Engineer: The target is a NIPSNAP family protein from a Chloroflexota bacterium: MLYELREYYTEPGLMYKLHARFRNHTLAIWDRLGIEVVGFWEELVGNNQRLTYIIRFKDMADREAKWGAFISDPEWQRVKAETEADGQFVSWVENRLMRPTDYSPLS

The starting binder is this nanobody: QVQLVESGGGLVQAEGSLRLSCLVSGDALSLYSVGWYRQAPGKQREFVARINARGRTKYADSVRGRFTISKDNSKKTLYLQMGSLQPEDTAVYYCRLDDEGDYWGQGTQVTVSS

Predicted complex (target, then binder):
């Protein structure tokens, strides 16, 4: 399996908009597109403007196909435009594509 | 879907300047963070600079003060103004849509001779 860790950094005070978009829109779109979520984490201690999540794919080809479908999806493009009508609330995204080690409980 | 086309690469002497351009299809430049990455032979691709939809910029430490990222939404073009170029800046430079889109251009070669 291929795992992707993503870190979203929000504009100050706008994390609630990011949570709302995931809760109300993005997770349903990912489910329709077959994008598998491992988990979402917010920090109890650390950076309160950072949301961390992990998704997974079969391999790089699967990632390119499914992520490509997501970013070109008409429902997603409408949701992003509507939720960001008053301005972008995600300042930066960082990602890492990872393979599990042989001792990882996730394979 | 989203297309990114780099241009402006070439051969330049050390201490010289060069301006890279990236044409970005549709409205992606106004909606997403975009940036420049580079890859020298035998090395990993590395971050150079990025600009978000609100116009905020970030630079790698190795280029801060020498390179300037900018964009023109009406021309759908991302720019990288590179000054005080050194041989270590020799690489293929890639334009990237690095918001949720994560698209890459094909790259443009920059070669800095001593």
């Amino acid at each position: 399996m291929l795992y992707e860790l993503r870190e979203y950094y929000t504009e100050p005070g706008l994390m609630y908009k990011l949570h709302a978009r995931f809760r109300n829109h993005t997770l349903a779109i990912w489910d329709r597109l077959g994008i598998e979520v491992v988990g979402f984490w917010e920090e109890l201690v650390g950076n309160n403007q950072r949301l961390t999540y992990i998704i997974r794919f079969k391999d790089m080809a699967d990632r390119e196909a499914k992520w490509g479908a997501f970013i070109s999806d008409p429902e997603w493009q409408r949701v992003k435009a509507e939720t960001e009508a008053d301005g972008q609330f995600v300042s930066w995204v960082e990602n890492r594509l990872m393979r599990p080690t042989d001792y990882s409980p996730l394979s | 879907q989203v297309q990114l086309v780099e241009s402006g690469g070439g051969l330049v002497q050390a201490e010289g300047s060069l301006r890279l351009s990236c044409l970005v299809s549709g409205d992606a430049l106004s909606l997403y963070s975009v940036g420049w990455y580079r890859q020298a032979p035998g090395k990993q691709r590395e971050f150079v600079a990025r600009i978000n939809a609100r116009g905020r910029t970030k630079y790698a430490d190795s280029v801060r003060g020498r390179f300037t990222i900018s964009k023109d939404n009406s021309k759908k073009t991302l720019y990288l103004q590179m000054g005080s170029l050194q041989p270590e800046d020799t690489a293929v430079y890639y334009c990237r849509l690095d918001d949720e889109g994560d698209y890459w251009g094909q790259g443009t070669q920059v070669t800095v001779s001593s």

How does it sit?

Analyst: Every structure here is modeled, so read each binding effect as a prediction, not a measurement. Numbering runs sequentially along each chain. In the binder's CDR3, D99, E100 and D102 form salt bridges with target K80, R21 and R63 respectively, and R96 hydrogen-bonds to target N95. CDR2 lies over target Q88 and W92, while Y32 in CDR1 rests against target K80.

Engineer: Is S33G in CDR1 bad news for binding?

Analyst: No, it is predicted to be neither good nor bad. The serine only grazes target Q88, S91 and W92, so glycine, with no lasting contact, probably gives up little. The starting design stays.

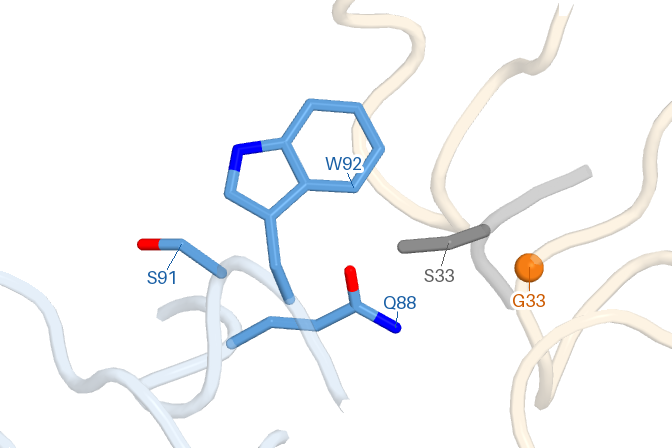
S33G near target Q88, S91 and W92, with the old side chain gray, the new residue orange and the target's residues blue. Only one of the repeated predictions is pictured each time, with dashes for its possible hydrogen bonds; the text counts only contacts that most of the models share.

Engineer: I'm worried L31I with S33R might wreck binding. Should I be?

Analyst: No, the pair is predicted to enhance it, and this mutant becomes the best design so far. Binder I31 lies against target Q77 and K80, where leucine only brushes K80. R33 reaches the backbone of target V90 and S91, donating hydrogen bonds that serine may be too short to make. Either swap could be responsible.

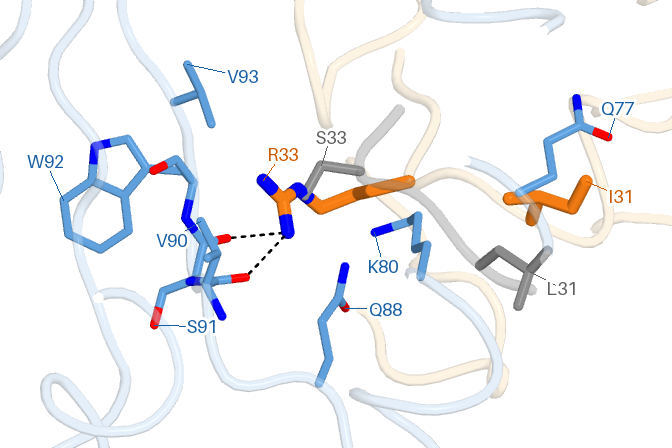
L31I and S33R with target Q77, K80, V90 and S91.

Engineer: What happens to binding when R50T and N52Y are added in CDR2?

Analyst: It likely goes up in the models, and both swaps are kept. Binder Y52 trades asparagine's hydrogen bond with target Q88 for one to the S91 backbone, and lays its broad ring against both residues. Binder position 50 makes only glancing contact before and after. Framework F47 now meets target W92, although R33 loses its hydrogen bonds to the target backbone. Better packing may explain the pair's gain.

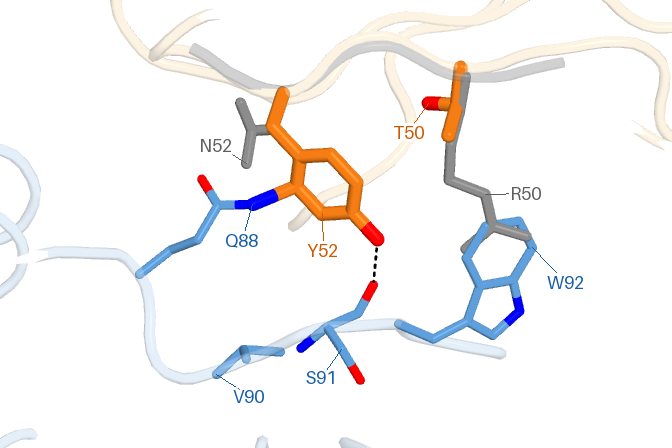
R50T and N52Y beside target Q88, S91 and W92.

Engineer: What do R33H and the CDR3 swap D98N do to affinity?

Analyst: They raise predicted affinity, and both carry forward. Binder N98 hydrogen-bonds to the backbone of target V93, which aspartate hardly reaches; an amide can donate a hydrogen bond where a carboxylate cannot. H33 gives up arginine's packing against target W92 and only skims Q88 and V90. The new bond is a plausible cause, but this mutant doesn't separate the swaps.

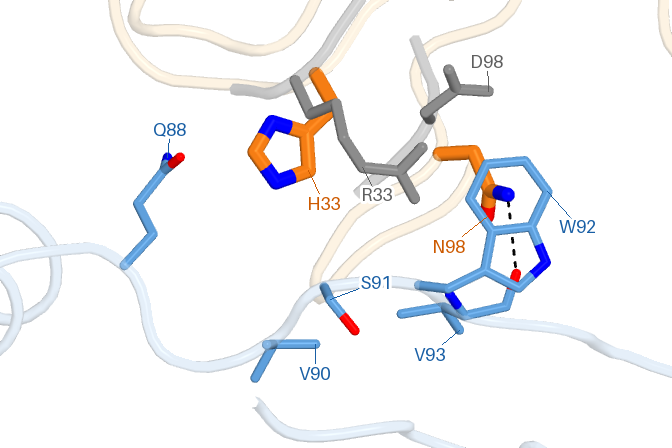
R33H and D98N with target Q88, V90, W92 and V93.

Engineer: If the binder also carried L97I in CDR3, would binding get stronger?

Analyst: Yes, it is predicted to get stronger, and I97 joins the best design so far. Leucine and isoleucine both sit against target I71. Branching nearer the backbone might fit better, but the contacts don't explain the gain.

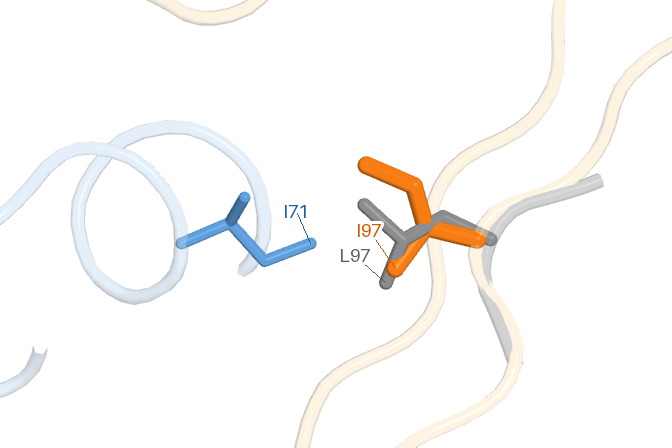
L97I next to target I71.

Engineer: Is R54E with D102E bad news for binding?

Analyst: Yes, predicted binding is far worse, so neither is kept. Binder R54 hydrogen-bonds to the backbone of target E84; glutamate loses that bond and may be unwelcome near an acidic residue. E102 preserves aspartate's salt bridge to target R63 and hydrogen bond to N95, and remains near the like-charged E4. The charge reversal, the extra length at 102, or both could be at fault.

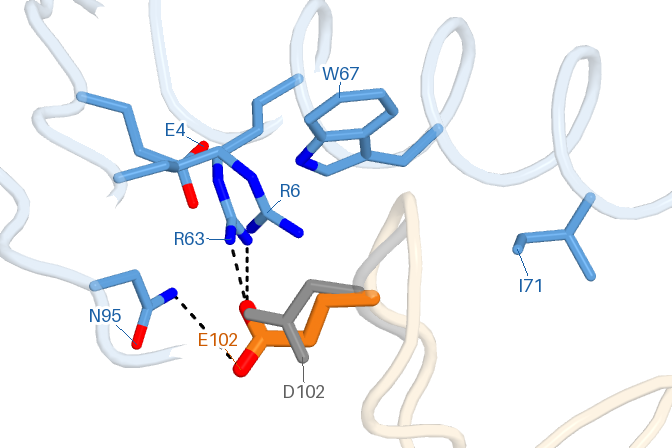
D102E among target E4, R63 and N95.

Engineer: I'm worried H33T with T50Y might wreck binding. Should I be?

Analyst: No, they seem to leave predicted binding alone. Binder T33 gains a hydrogen bond to target Q88, and Y50 leans on target W92, where the previous residues make only slight contact. These additions bring no clear benefit, so the best design so far keeps H33 and T50.

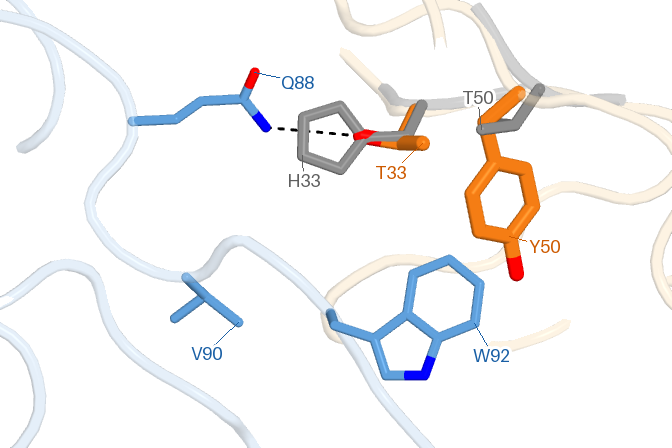
H33T and T50Y near target Q88, V90 and W92.

Engineer: What happens to binding in the mutant with Y52M and R54L?

Analyst: It is predicted to stay put, and neither swap is adopted. Binder Y52 and R54 hydrogen-bond to the target backbone at S91 and E84. Methionine instead packs against target S91, and leucine against Q88. Nonpolar contact may offset the lost bonds, as may a new bond from binder H33 to the target V90 backbone.

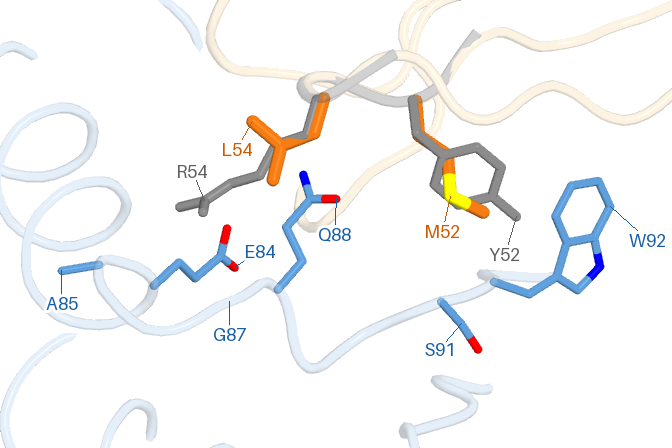
Y52M and R54L with target E84, Q88 and S91.

Engineer: What do I97V and G101L, both in CDR3, do to affinity?

Analyst: They sharply reduce predicted affinity and are dropped. The mutant has no reliable modeled placement, so its contacts are unknown. Beforehand, binder I97 rests on target I71, and G101 lies close to target R6, W67, F70 and I71. Leucine may crowd that space, while valine may lose some packing.

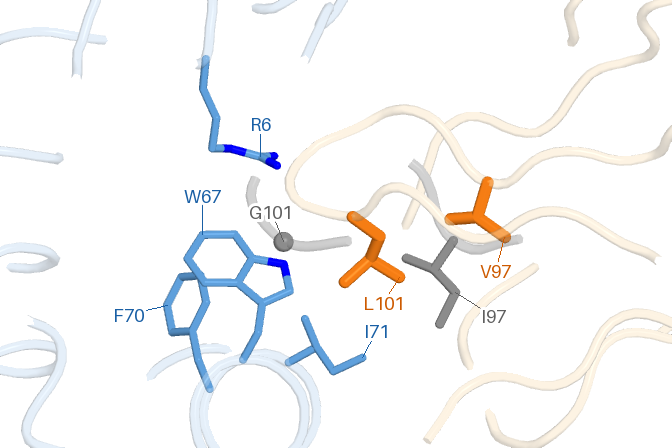
I97V and G101L with target R6, W67, F70 and I71.

Engineer: If the binder carried D102V, would binding get stronger?

Analyst: No, it is expected to weaken instead, so D102 stays. Valine finds packing on target V93 and N95 but cannot replace the salt bridge to R63 or the hydrogen bond to N95. Those polar contacts appear to outweigh any repulsion between aspartate and target E4.

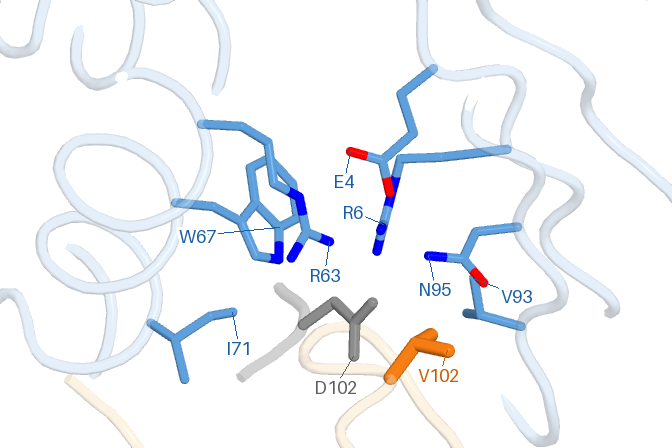
D102V near target E4, R63, V93 and N95.

Engineer: Is Y32D with K58E bad news for binding?

Analyst: Yes, very bad news in the predictions, and both are discarded. Binder Y32 nestles against target I71, W76 and K80, hydrogen-bonding to W76 and the I71 backbone, while K58 in CDR2 just brushes target W92. The mutant cannot be placed with confidence. Putting acids beside these partly nonpolar surfaces may be costly, but that is inference.

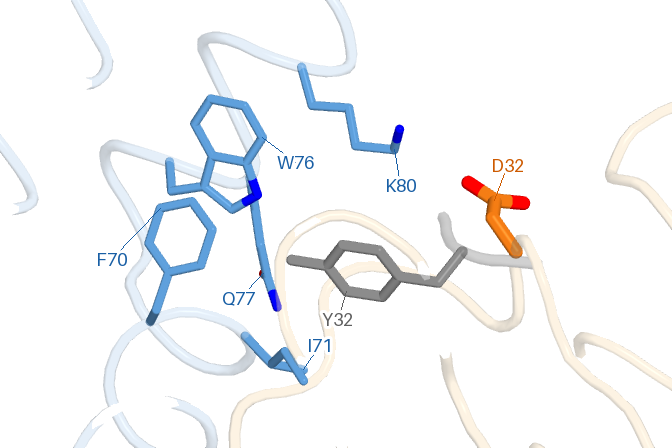
Y32D laid onto the earlier design's pose, beside target I71, W76 and K80.

Engineer: I'm worried R96A might wreck binding. Should I be?

Analyst: Yes, binding is predicted to worsen greatly, so R96 stays. The arginine hydrogen-bonds to target N95, whereas alanine holds no lasting contact. Binder V2 and Y103 also lose their packing on target G68 and E64, so the arginine may help seat the binder beyond its own bond.

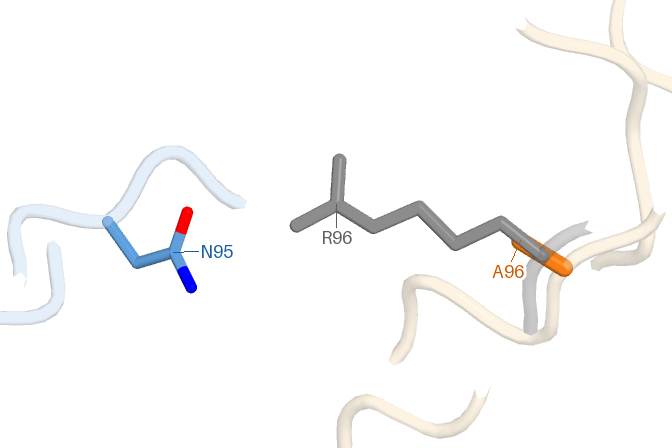
R96A beside target N95.

Engineer: What happens to binding in the H33R mutant?

Analyst: It is predicted to go up, making this the best design so far. Where histidine only skims target Q88 and V90, arginine hydrogen-bonds to the S91 backbone and lies against W92. Its long, positively charged side chain plausibly suits both backbone oxygen and an aromatic ring. This also suggests that D98N drives the earlier gain it shares with R33H.

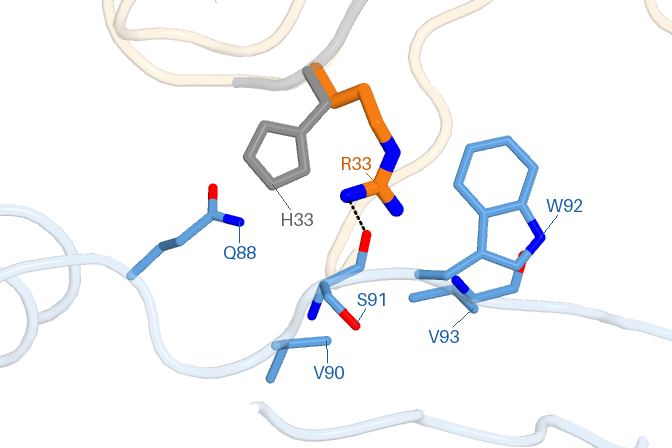
H33R with target Q88, V90, S91 and W92.

Engineer: What do E100M and G101I do to affinity?

Analyst: They reduce predicted affinity steeply and are rejected. Binder E100 forms salt bridges with target R21 and K80 and packs against Y8 and W76. Methionine touches target F70 and W76 but has no charge to pair. I101 meets target I71, and the whole binder shifts, pulling its Y32 off target I71 and W76. Lost charge and added bulk could both contribute.

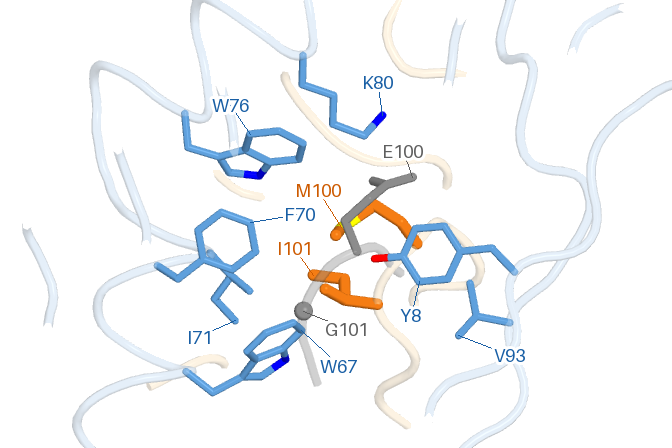
E100M and G101I among target Y8, F70, I71, W76 and K80.

Engineer: If the binder carried Y32N and Y103A, would binding get stronger?

Analyst: No, predicted binding stays about the same, and both tyrosines are retained. N32 loses the ring's close contact with target I71, W76 and K80, and A103 in CDR3 loses packing on target E64 and G68. New hydrogen bonds from binder A53 and D99 to target Q88 may compensate. Even a well-connected residue can be replaceable.

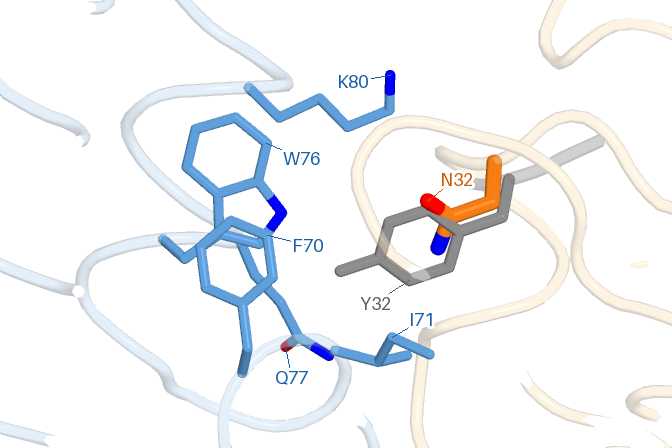
Y32N near target I71, W76 and K80.

Engineer: Is Y32I with E100Q bad news for binding?

Analyst: Yes, binding is predicted to be much worse, and neither is kept. No dependable bound arrangement emerges. Glutamine resembles binder E100 in shape but cannot form its salt bridges with target R21 and K80. Since position 32 can tolerate asparagine, the lost charge is the likelier cause, though isoleucine may also fit poorly.

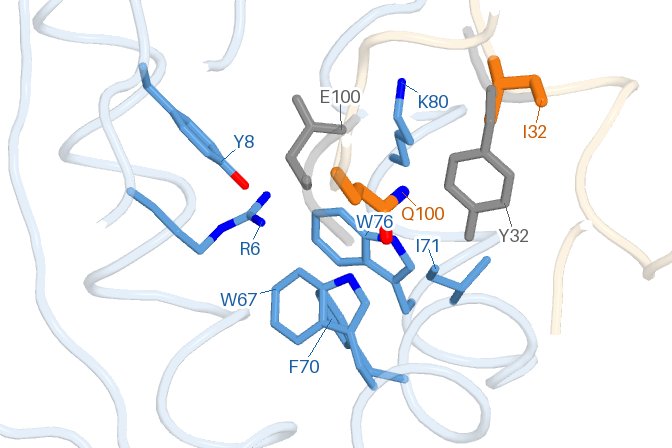
Y32I and E100Q with target Y8, I71, W76 and K80.

Engineer: I'm worried K58V with D102M might wreck binding. Should I be?

Analyst: Yes, predicted binding falls a long way, and both are set aside. Valine loses lysine's packing on target W92. Methionine lies along target V93, E94 and N95 in place of aspartate's polar links to R63 and N95. The binder moves, and its R33 and F47 leave target W92 too. That fits a need for D102, though K58V may share the blame.

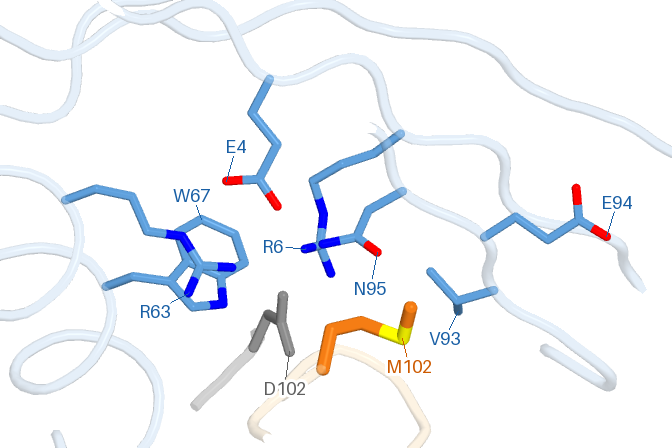
D102M near target R63, V93, E94 and N95.

Engineer: What happens to binding in the G101S mutant?

Analyst: It likely goes down in the models, so glycine stays. Serine presses against target W67, F70 and I71, which glycine only grazes. Meanwhile, binder Y32 loses its hydrogen bond to target W76, and the E100 backbone loses its bond to target R6. Even a small side chain seems to disturb its neighbors here.

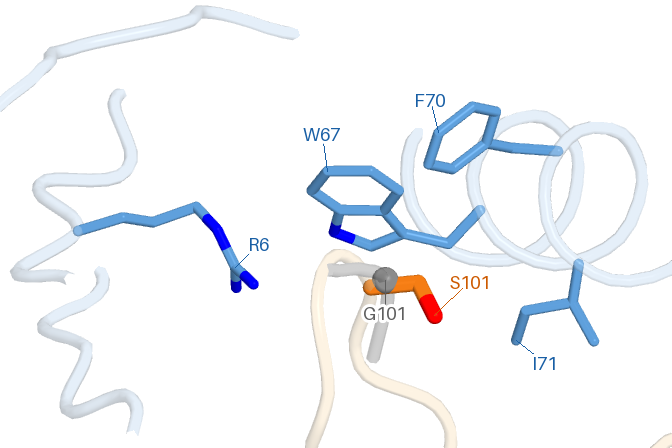
G101S among target R6, W67, F70 and I71.

Engineer: Which design is best overall?

Analyst: The one carrying L31I, S33R, R50T, N52Y, L97I and D98N. It is predicted to bind far better than the start, with a confidently modeled interface: QVQLVESGGGLVQAEGSLRLSCLVSGDALSIYRVGWYRQAPGKQREFVATIYARGRTKYADSVRGRFTISKDNSKKTLYLQMGSLQPEDTAVYYCRINDEGDYWGQGTQVTVSS

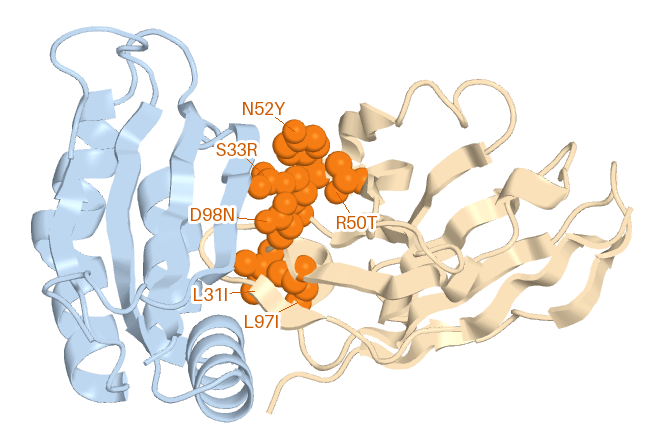
The final complex, with the target pale blue, the binder pale orange and side chains that differ from the start as orange spheres.

Engineer: So what does this target want from a binder?

Analyst: The predictions favor a polar CDR3 that fits closely: R96 bonding to target N95, D102 pairing with target R63, and glycine at 101 beside target W67, F70 and I71. They also favor isoleucine at 97 against target I71, and arginine at 33 reaching target S91 and W92. Single swaps support each of these.

Paired swaps suggest, less firmly, glutamate at binder 100 for target R21 and K80, asparagine at 98 for the target V93 backbone, and side chains that pack well at binder 31 and 52. CDR2 accepts some nonpolar replacements without a predicted gain.

The predictions argue against cutting R96 back to alanine, adding a side chain at 101, or removing the charge at 100 or 102. Mutants with acids at binder 32, 54 or 58 also fare poorly, though none is isolated. Extra packing is not favored when it displaces CDR3's salt bridges and hydrogen bonds.